The chemical problem at this site is how to grip a surface where exposed aromatic rings sit among charged side chains and open backbone groups. A binder has to cover the rings while giving partners to any polar atoms it takes out of water. The target is a bacterial DUF4160 domain-containing protein.

Target sequence: MPTALSSGPYRFYFYSYDCSEPRHMHVDRESLSAKFWLDPDVSLAENYGFNRKELRDIERIARENIKLLRKAWDAFCHADPHAG

The starting design is a 94-residue minibinder: GGEKELLARQERALMATIRRIVKRLMRKFPKNGIITEKRLMRKVRKVVKKVRKEFPQFSESDLDSSAKHQFRRYFKENGIIYAETEEEYAALQQ

Structure prediction before any mutation:
């Protein structure tokens, strides 16, 4: 599971077998988790325990680091799935 | 190339193994039951301990996240409710 970013208590990562899906990040803090789509903008896909305030904070962090998160996905998956 | 495909295969194997362990650990847990964070994290640590030797290529955080993922999948499939605090647990018991 490549880690794309660690920001405060949050780990942003993805599964190596998900390269055929649209770009996304899993985000964990302790027992809590969420999934966010990265395209066309950051949007929540699934939430496991985060409250609204924390989800907004995570979304802000993802948007602030969106180029880094997209680059980590693309570099691992070898090609931008939308290239060509 | 082959390194990415190998890693993906290893991650699938890890997830399949964890899924089997989670199903065994949760077999007697009642459907639509309520699980606390303390019990969840105890079960997560048990899974991580069981898979660490077989999957030494994965970090503790990878194993932890993978175990949590499979428990959450199981909860969704079986209607199990997660109670983050004791107060929340008590409220759901009514």
């Amino acid at each position: 599971m490549p880690t794309a970013l660690s920001s405060g208590p949050y780990r942003f990562y993805f599964y190596s077998y998900d390269c055929s899906e649209p770009r996304h990040m899993h985000v964990d803090r302790e027992s809590l988790s969420a999934k966010f789509w990265l395209d066309p903008d950051v949007s929540l896909a699934e939430n496991y325990g985060f409250n609204r305030k924390e989800l907004r904070d995570i979304e802000r962090i993802a948007r602030e680091n969106i180029k880094l998160l997209r680059k980590a996905w693309d570099a691992f998956c070898h090609a931008d799935p939308h290239a060509g | 190339g082959g390194e990415k495909e190998l890693l993906a295969r290893q991650e699938r194997a890890l997830m399949a193994t964890i899924r089997r362990i989670v199903k065994r650990l949760m077999r007697k847990f009642p459907k639509n039951g309520i699980i606390t964070e303390k019990r969840l994290m105890r079960k997560v640590r048990k899974v991580v301990k069981k898979v660490r030797k077989e999957f030494p290529q994965f970090s503790e955080s990878d194993l932890d996240s993978s175990a949590k993922h499979q428990f959450r999948r199981y909860f969704k499939e079986n209607g199990i409710i997660y109670a983050e605090t004791e107060e929340e647990y008590a409220a759901l018991q009514q």

All structures and binding outcomes here come from computation, and none has been measured. Each step is compared with the current lead, initially the starting design.

## Step 1: positions 11 and 84

The substitutions are glutamate 11 to leucine and glutamate 84 to threonine. In the binder's first helix, Glu11 hydrogen-bonds to the backbone of target Met1 and Ser16 and to the Ser16 hydroxyl, and rests against Tyr17. Binder Glu84, in a loop, grazes target Leu32 and Gly49.

The pair is predicted to bind far worse and is dropped. No reliable pose emerges. Leucine's inability to make those hydrogen bonds is a likely cause, though this step cannot separate the substitutions.

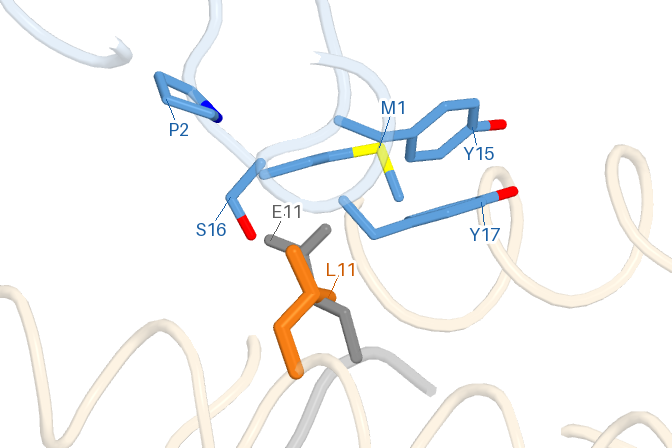
Glutamate 11 to leucine, with the old side chain gray, the new one orange, and target residues including Met1, Ser16 and Tyr17 blue. Here and below, any dashes link polar atoms that lie close in one sampled model; the discussion ignores those that don't recur across predictions.

## Step 2: position 62

Aspartate 62 to glutamate lengthens a third-helix residue that touches target Met1 and forms a salt bridge with target Arg11. The modelled interaction gets weaker, so aspartate stays. The variant cannot be placed with confidence, but since charge is preserved, reach and geometry probably matter here.

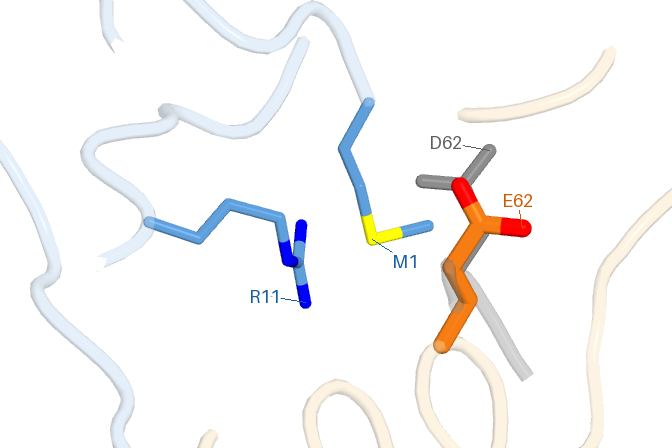
Aspartate 62 to glutamate, beside target Met1 and Arg11.

## Step 3: position 41

Methionine 41 to arginine changes a second-helix residue lying against target Ser31. The prediction hardly moves, and methionine is retained. Arginine only brushes Ser31, which also loses its contacts with binder Glu37 and Tyr82. A new salt bridge from binder Glu84 to target Arg29 may offset those losses.

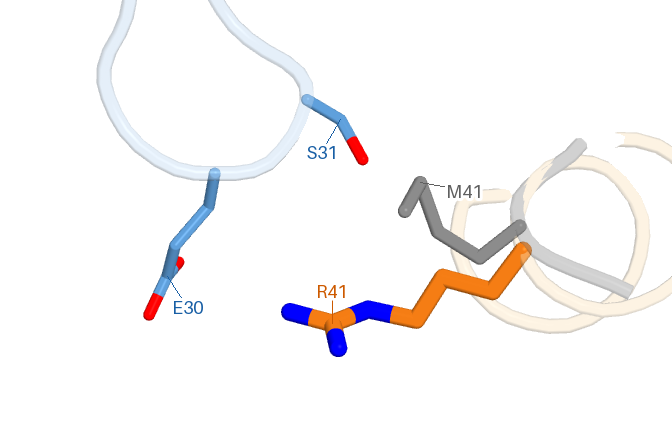
Methionine 41 to arginine, near target Glu30 and Ser31.

## Step 4: positions 61 and 73

This step combines serine 61 to glutamate with arginine 73 to glutamate, both in the third helix. Ser61 just reaches target Arg11, while Arg73 has no lasting target contact.

The variant comes out ahead in the prediction and becomes the current lead. Glu61 lies against target Arg11 in a salt bridge, and binder Lys76 gains a hydrogen bond to target Tyr48. Glu73 sits near the like charge of target Glu46, so the new bridge seems the likelier benefit, although neither substitution is tested alone.

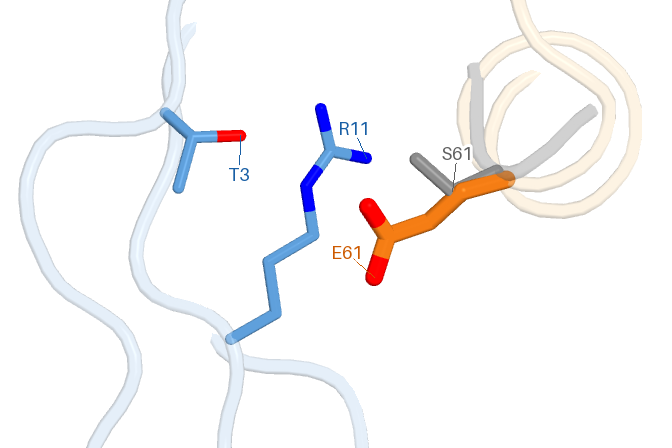
Serine 61 to glutamate, with target Thr3 and Arg11.

## Step 5: position 11

Glutamate 11 to phenylalanine puts a ring where the binder hydrogen-bonds to target Met1 and Ser16. Predicted binding is much worse, and the current lead stands. There is no trustworthy pose, but any aromatic contact with target Tyr17 apparently cannot replace the carboxylate's bonds.

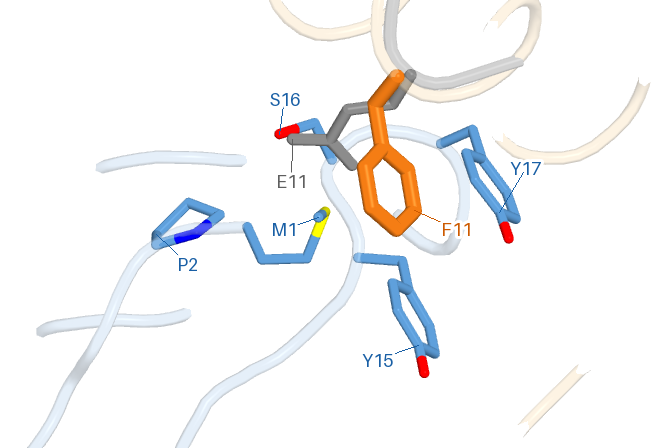
Glutamate 11 to phenylalanine, overlaid on the earlier design's pose near target Met1, Ser16 and Tyr17.

## Step 6: positions 62 and 68

Aspartate 62 to tryptophan comes with lysine 68 to arginine, also in the third helix. Asp62 pairs with target Arg11, and Lys68 hydrogen-bonds to the backbone of target Glu30. The variant falls far behind in the prediction and is discarded. With no dependable pose, I suspect the lost charge and added bulk at 62, though the arginine could contribute.

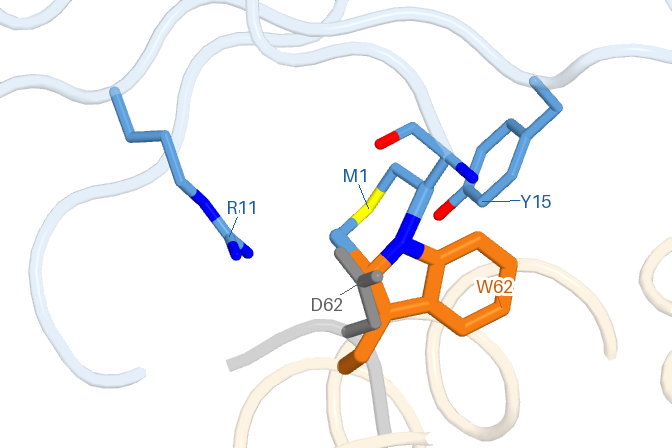
Aspartate 62 to tryptophan, near target Met1, Arg11 and Tyr15.

## Step 7: position 93

Glutamine 93 to leucine alters a fourth-helix residue with no persistent target contact. Predicted binding is essentially unchanged, and the substitution is not kept. Leucine finds no partner either, which probably explains the indifference.

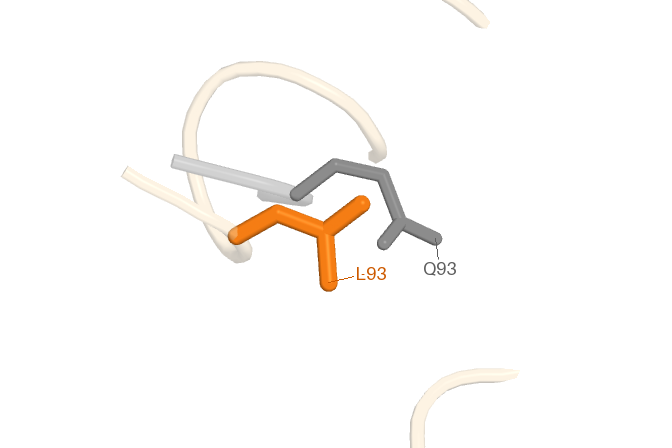
Glutamine 93 to leucine, with no target residue close enough to draw.

## Step 8: positions 8 and 12

In the first helix, alanine 8 to tryptophan accompanies arginine 12 to valine. Both original residues touch target Tyr17, and Ala8 also meets target Ser16. Together the substitutions are expected to hurt, and neither is carried forward. The new side chains keep the same partners, so the contacts do not explain the loss.

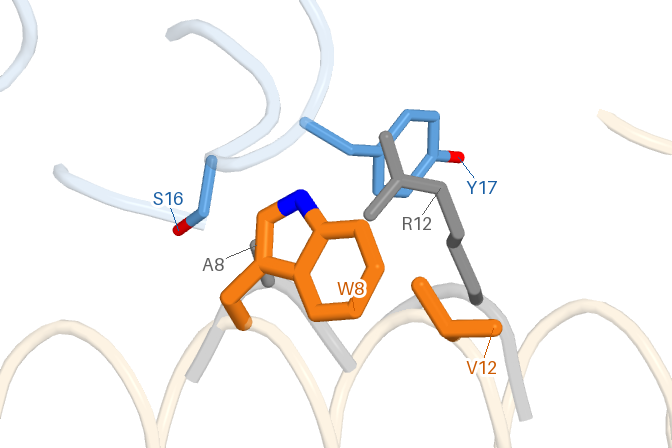
Alanine 8 to tryptophan and arginine 12 to valine, beside target Ser16 and Tyr17.

## Step 9: position 84

Glutamate 84 to alanine trims a loop residue that, in the current lead, touches target Gly49 and hydrogen-bonds to its backbone. The modelled interaction gets stronger, and alanine is kept. It still touches Gly49, without the hydrogen bond. Perhaps that bond does not repay the cost of desolvating and ordering a flexible carboxylate.

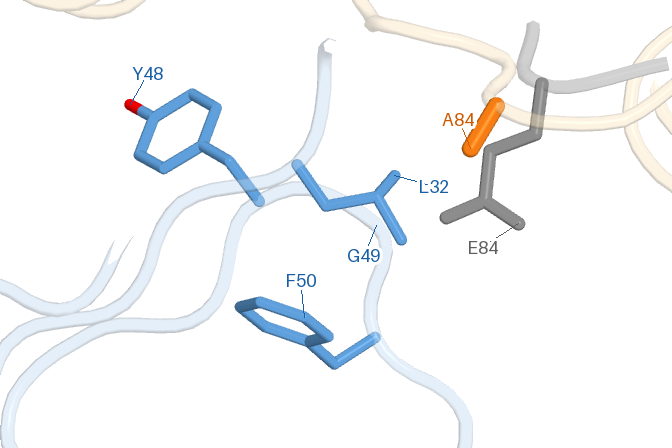
Glutamate 84 to alanine, near target Leu32, Tyr48 and Gly49.

## Step 10: position 66

Serine 66 to arginine enlarges a third-helix residue that lightly touches target Met1. This is predicted to bind far worse, so serine remains. No convincing pose is found. Arginine may crowd the target's amino terminus or be repelled by its positive charge.

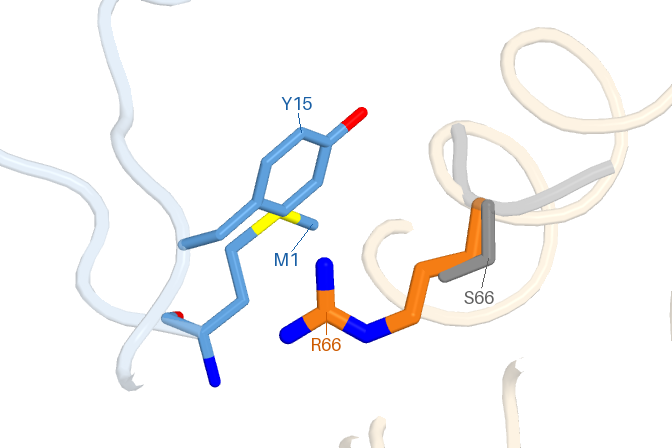
Serine 66 to arginine, beside target Met1 and Tyr15.

## Step 11: position 62

Aspartate 62 to tryptophan now appears alone, replacing the binder's partner for target Met1 and Arg11. The modelled interaction gets much weaker, and the variant is set aside. Its pose is uncertain, but tryptophan by itself suffices for a loss like that in step 6. Together with step 2, this suggests a need for a short acid.

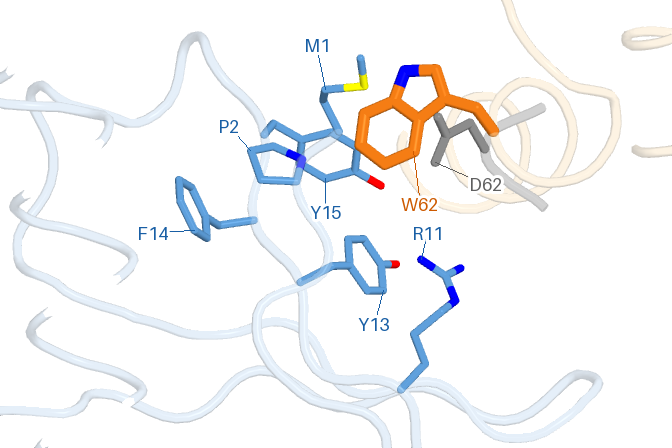
Aspartate 62 to tryptophan, among target Met1, Arg11, Tyr13 and Tyr15.

## Step 12: positions 11 and 65

Glutamate 11 to serine is paired with serine 65 to isoleucine. Glu11 bonds to target Met1 and Ser16, while Ser65, in the third helix, hydrogen-bonds to target Arg11 and Asp28 and touches Tyr13.

The pair comes out far behind in the prediction and is rejected, with no reliable pose. Serine is probably too short to stand in for glutamate, and isoleucine lacks a hydroxyl, so either could be responsible.

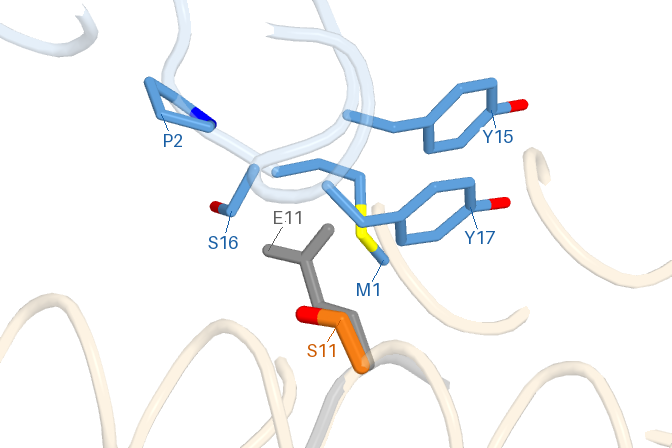
Glutamate 11 to serine, overlaid on the earlier design's pose near target Met1, Ser16 and Tyr17.

## Step 13: position 4

Lysine 4 to leucine changes a first-helix residue that leans on target Phe76 and hydrogen-bonds to the Cys77 backbone. The substitution is expected to hurt and is not adopted. Leucine touches target Phe76 and Ala79, but the hydrogen bond disappears and binder Ala8 loses contact with target Tyr17. A polar tip seems useful here.

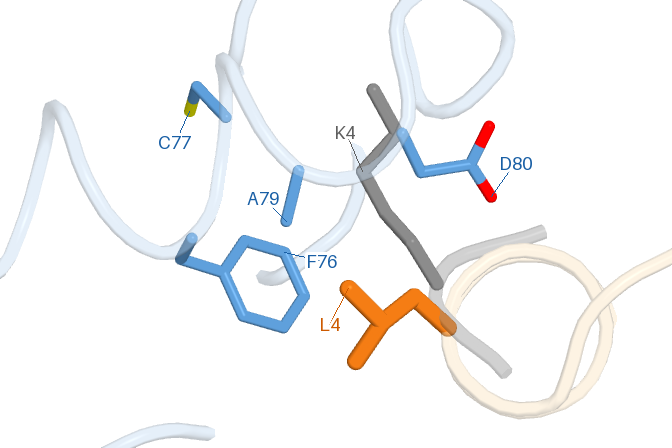
Lysine 4 to leucine, near target Phe76, Cys77 and Ala79.

## Step 14: position 11

Glutamate 11 to leucine is tried alone, at the binder's contact with target Met1, Ser16 and Tyr17. Predicted binding drops sharply, and glutamate stays. Again the pose is unresolved. Leucine needs no second substitution to cause a large loss, which supports a central role for the carboxylate's hydrogen bonds.

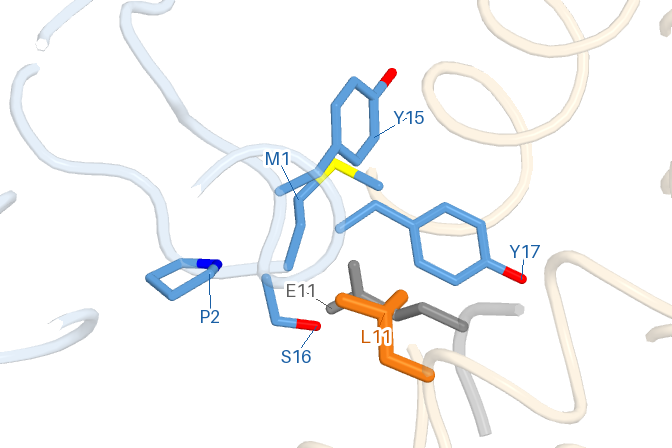
Glutamate 11 to leucine, beside target Met1, Ser16 and Tyr17.

## Step 15: position 37

Glutamate 37 to alanine shortens a second-helix residue that touches and hydrogen-bonds to target Ser31. The variant is predicted to bind better and becomes the current lead. Alanine scarcely reaches Ser31, while binder Tyr82 gains a hydrogen bond to that serine's backbone. Removing an acid may also help, since Glu37 sits near target Glu30 in the starting design.

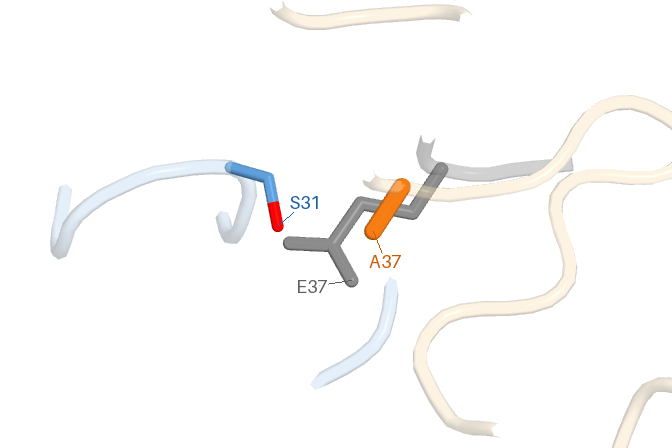
Glutamate 37 to alanine, next to target Ser31.

## Step 16: positions 4 and 72

Here lysine 4 to arginine joins arginine 72 to phenylalanine. Lys4 contacts target Phe76 and the Cys77 backbone. Arg72, in the third helix, hydrogen-bonds to the backbone of target Ser31 and lies against Ser33 and Tyr48.

The modelled interaction gets much stronger, and both substitutions are kept. Arg4 touches target Phe76 and Cys77 and bonds to the Phe76 backbone. Phe72 covers target Ser33 and Tyr48 without the old hydrogen bond. Binder Lys68 gains contact with target Ser31, while binder Lys76 loses its bond to Tyr48. A ring plausibly suits that tyrosine, and arginine preserves a donor at position 4, but their shares of the gain are unknown.

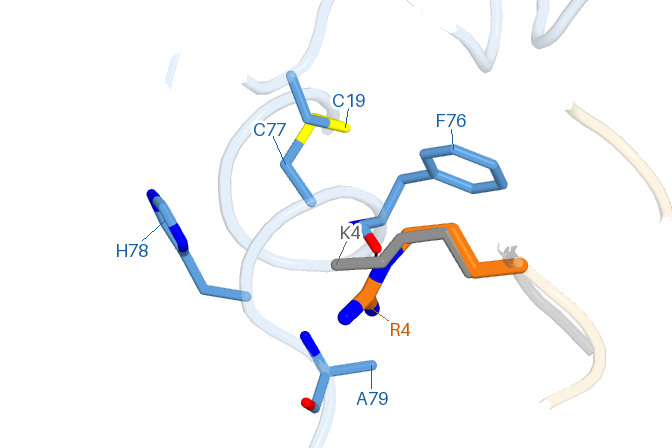
Lysine 4 to arginine, near target Phe76, Cys77 and His78.

## Step 17: position 8

Alanine 8 to glutamate adds charge where the first helix meets target Ser16 and Tyr17. The prediction comes out about level, so alanine stays. Glutamate touches the same residues, and its carboxylate may simply remain in water.

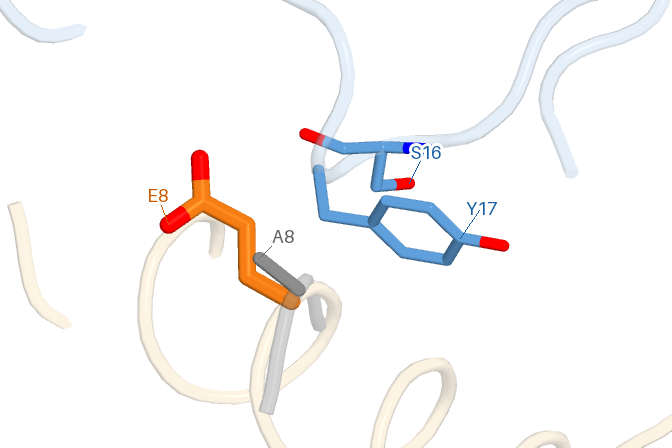
Alanine 8 to glutamate, beside target Ser16 and Tyr17.

## What the predictions favor

The best design overall comes from step 16: GGERELLARQERALMATIRRIVKRLMRKFPKNGIITAKRLMRKVRKVVKKVRKEFPQFSEEDLDSSAKHQFFEYFKENGIIYAATEEEYAALQQ

It carries Arg4, Ala37, Glu61, Phe72, Glu73 and Ala84, has a confidently modelled interface, and is predicted to bind far better than the start.

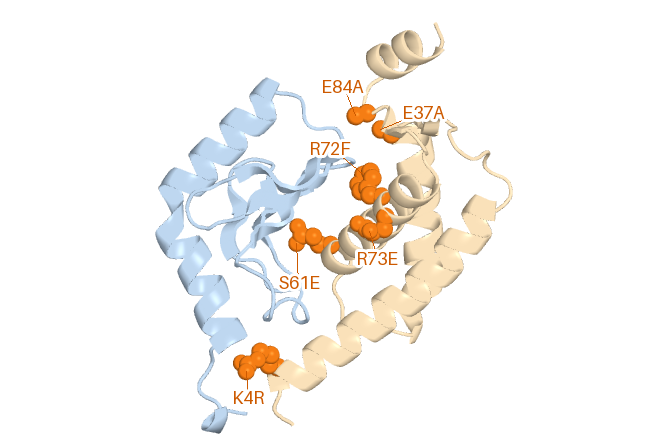
The final complex, with the target pale blue, the binder pale orange, and side chains that differ from the start as orange spheres.

The predictions favor a precisely fitted polar center: binder Glu11 bonding to target Met1 and Ser16, and a short aspartate at 62 facing target Arg11. Binder Glu61 probably reinforces that pairing, while Ser65 and Lys68 engage target Asp28.

Around this center, they favor a long hydrogen-bond donor at binder position 4, best seen as arginine combined with phenylalanine at 72 against target Tyr48. Alanine is preferred to glutamate at 37 and 84, even at the cost of hydrogen bonds.

The things to avoid in the binder are hydrophobic residues at 11, longer or bulkier ones at 62, arginine at 66, leucine at 4, and tryptophan at 8 combined with valine at 12.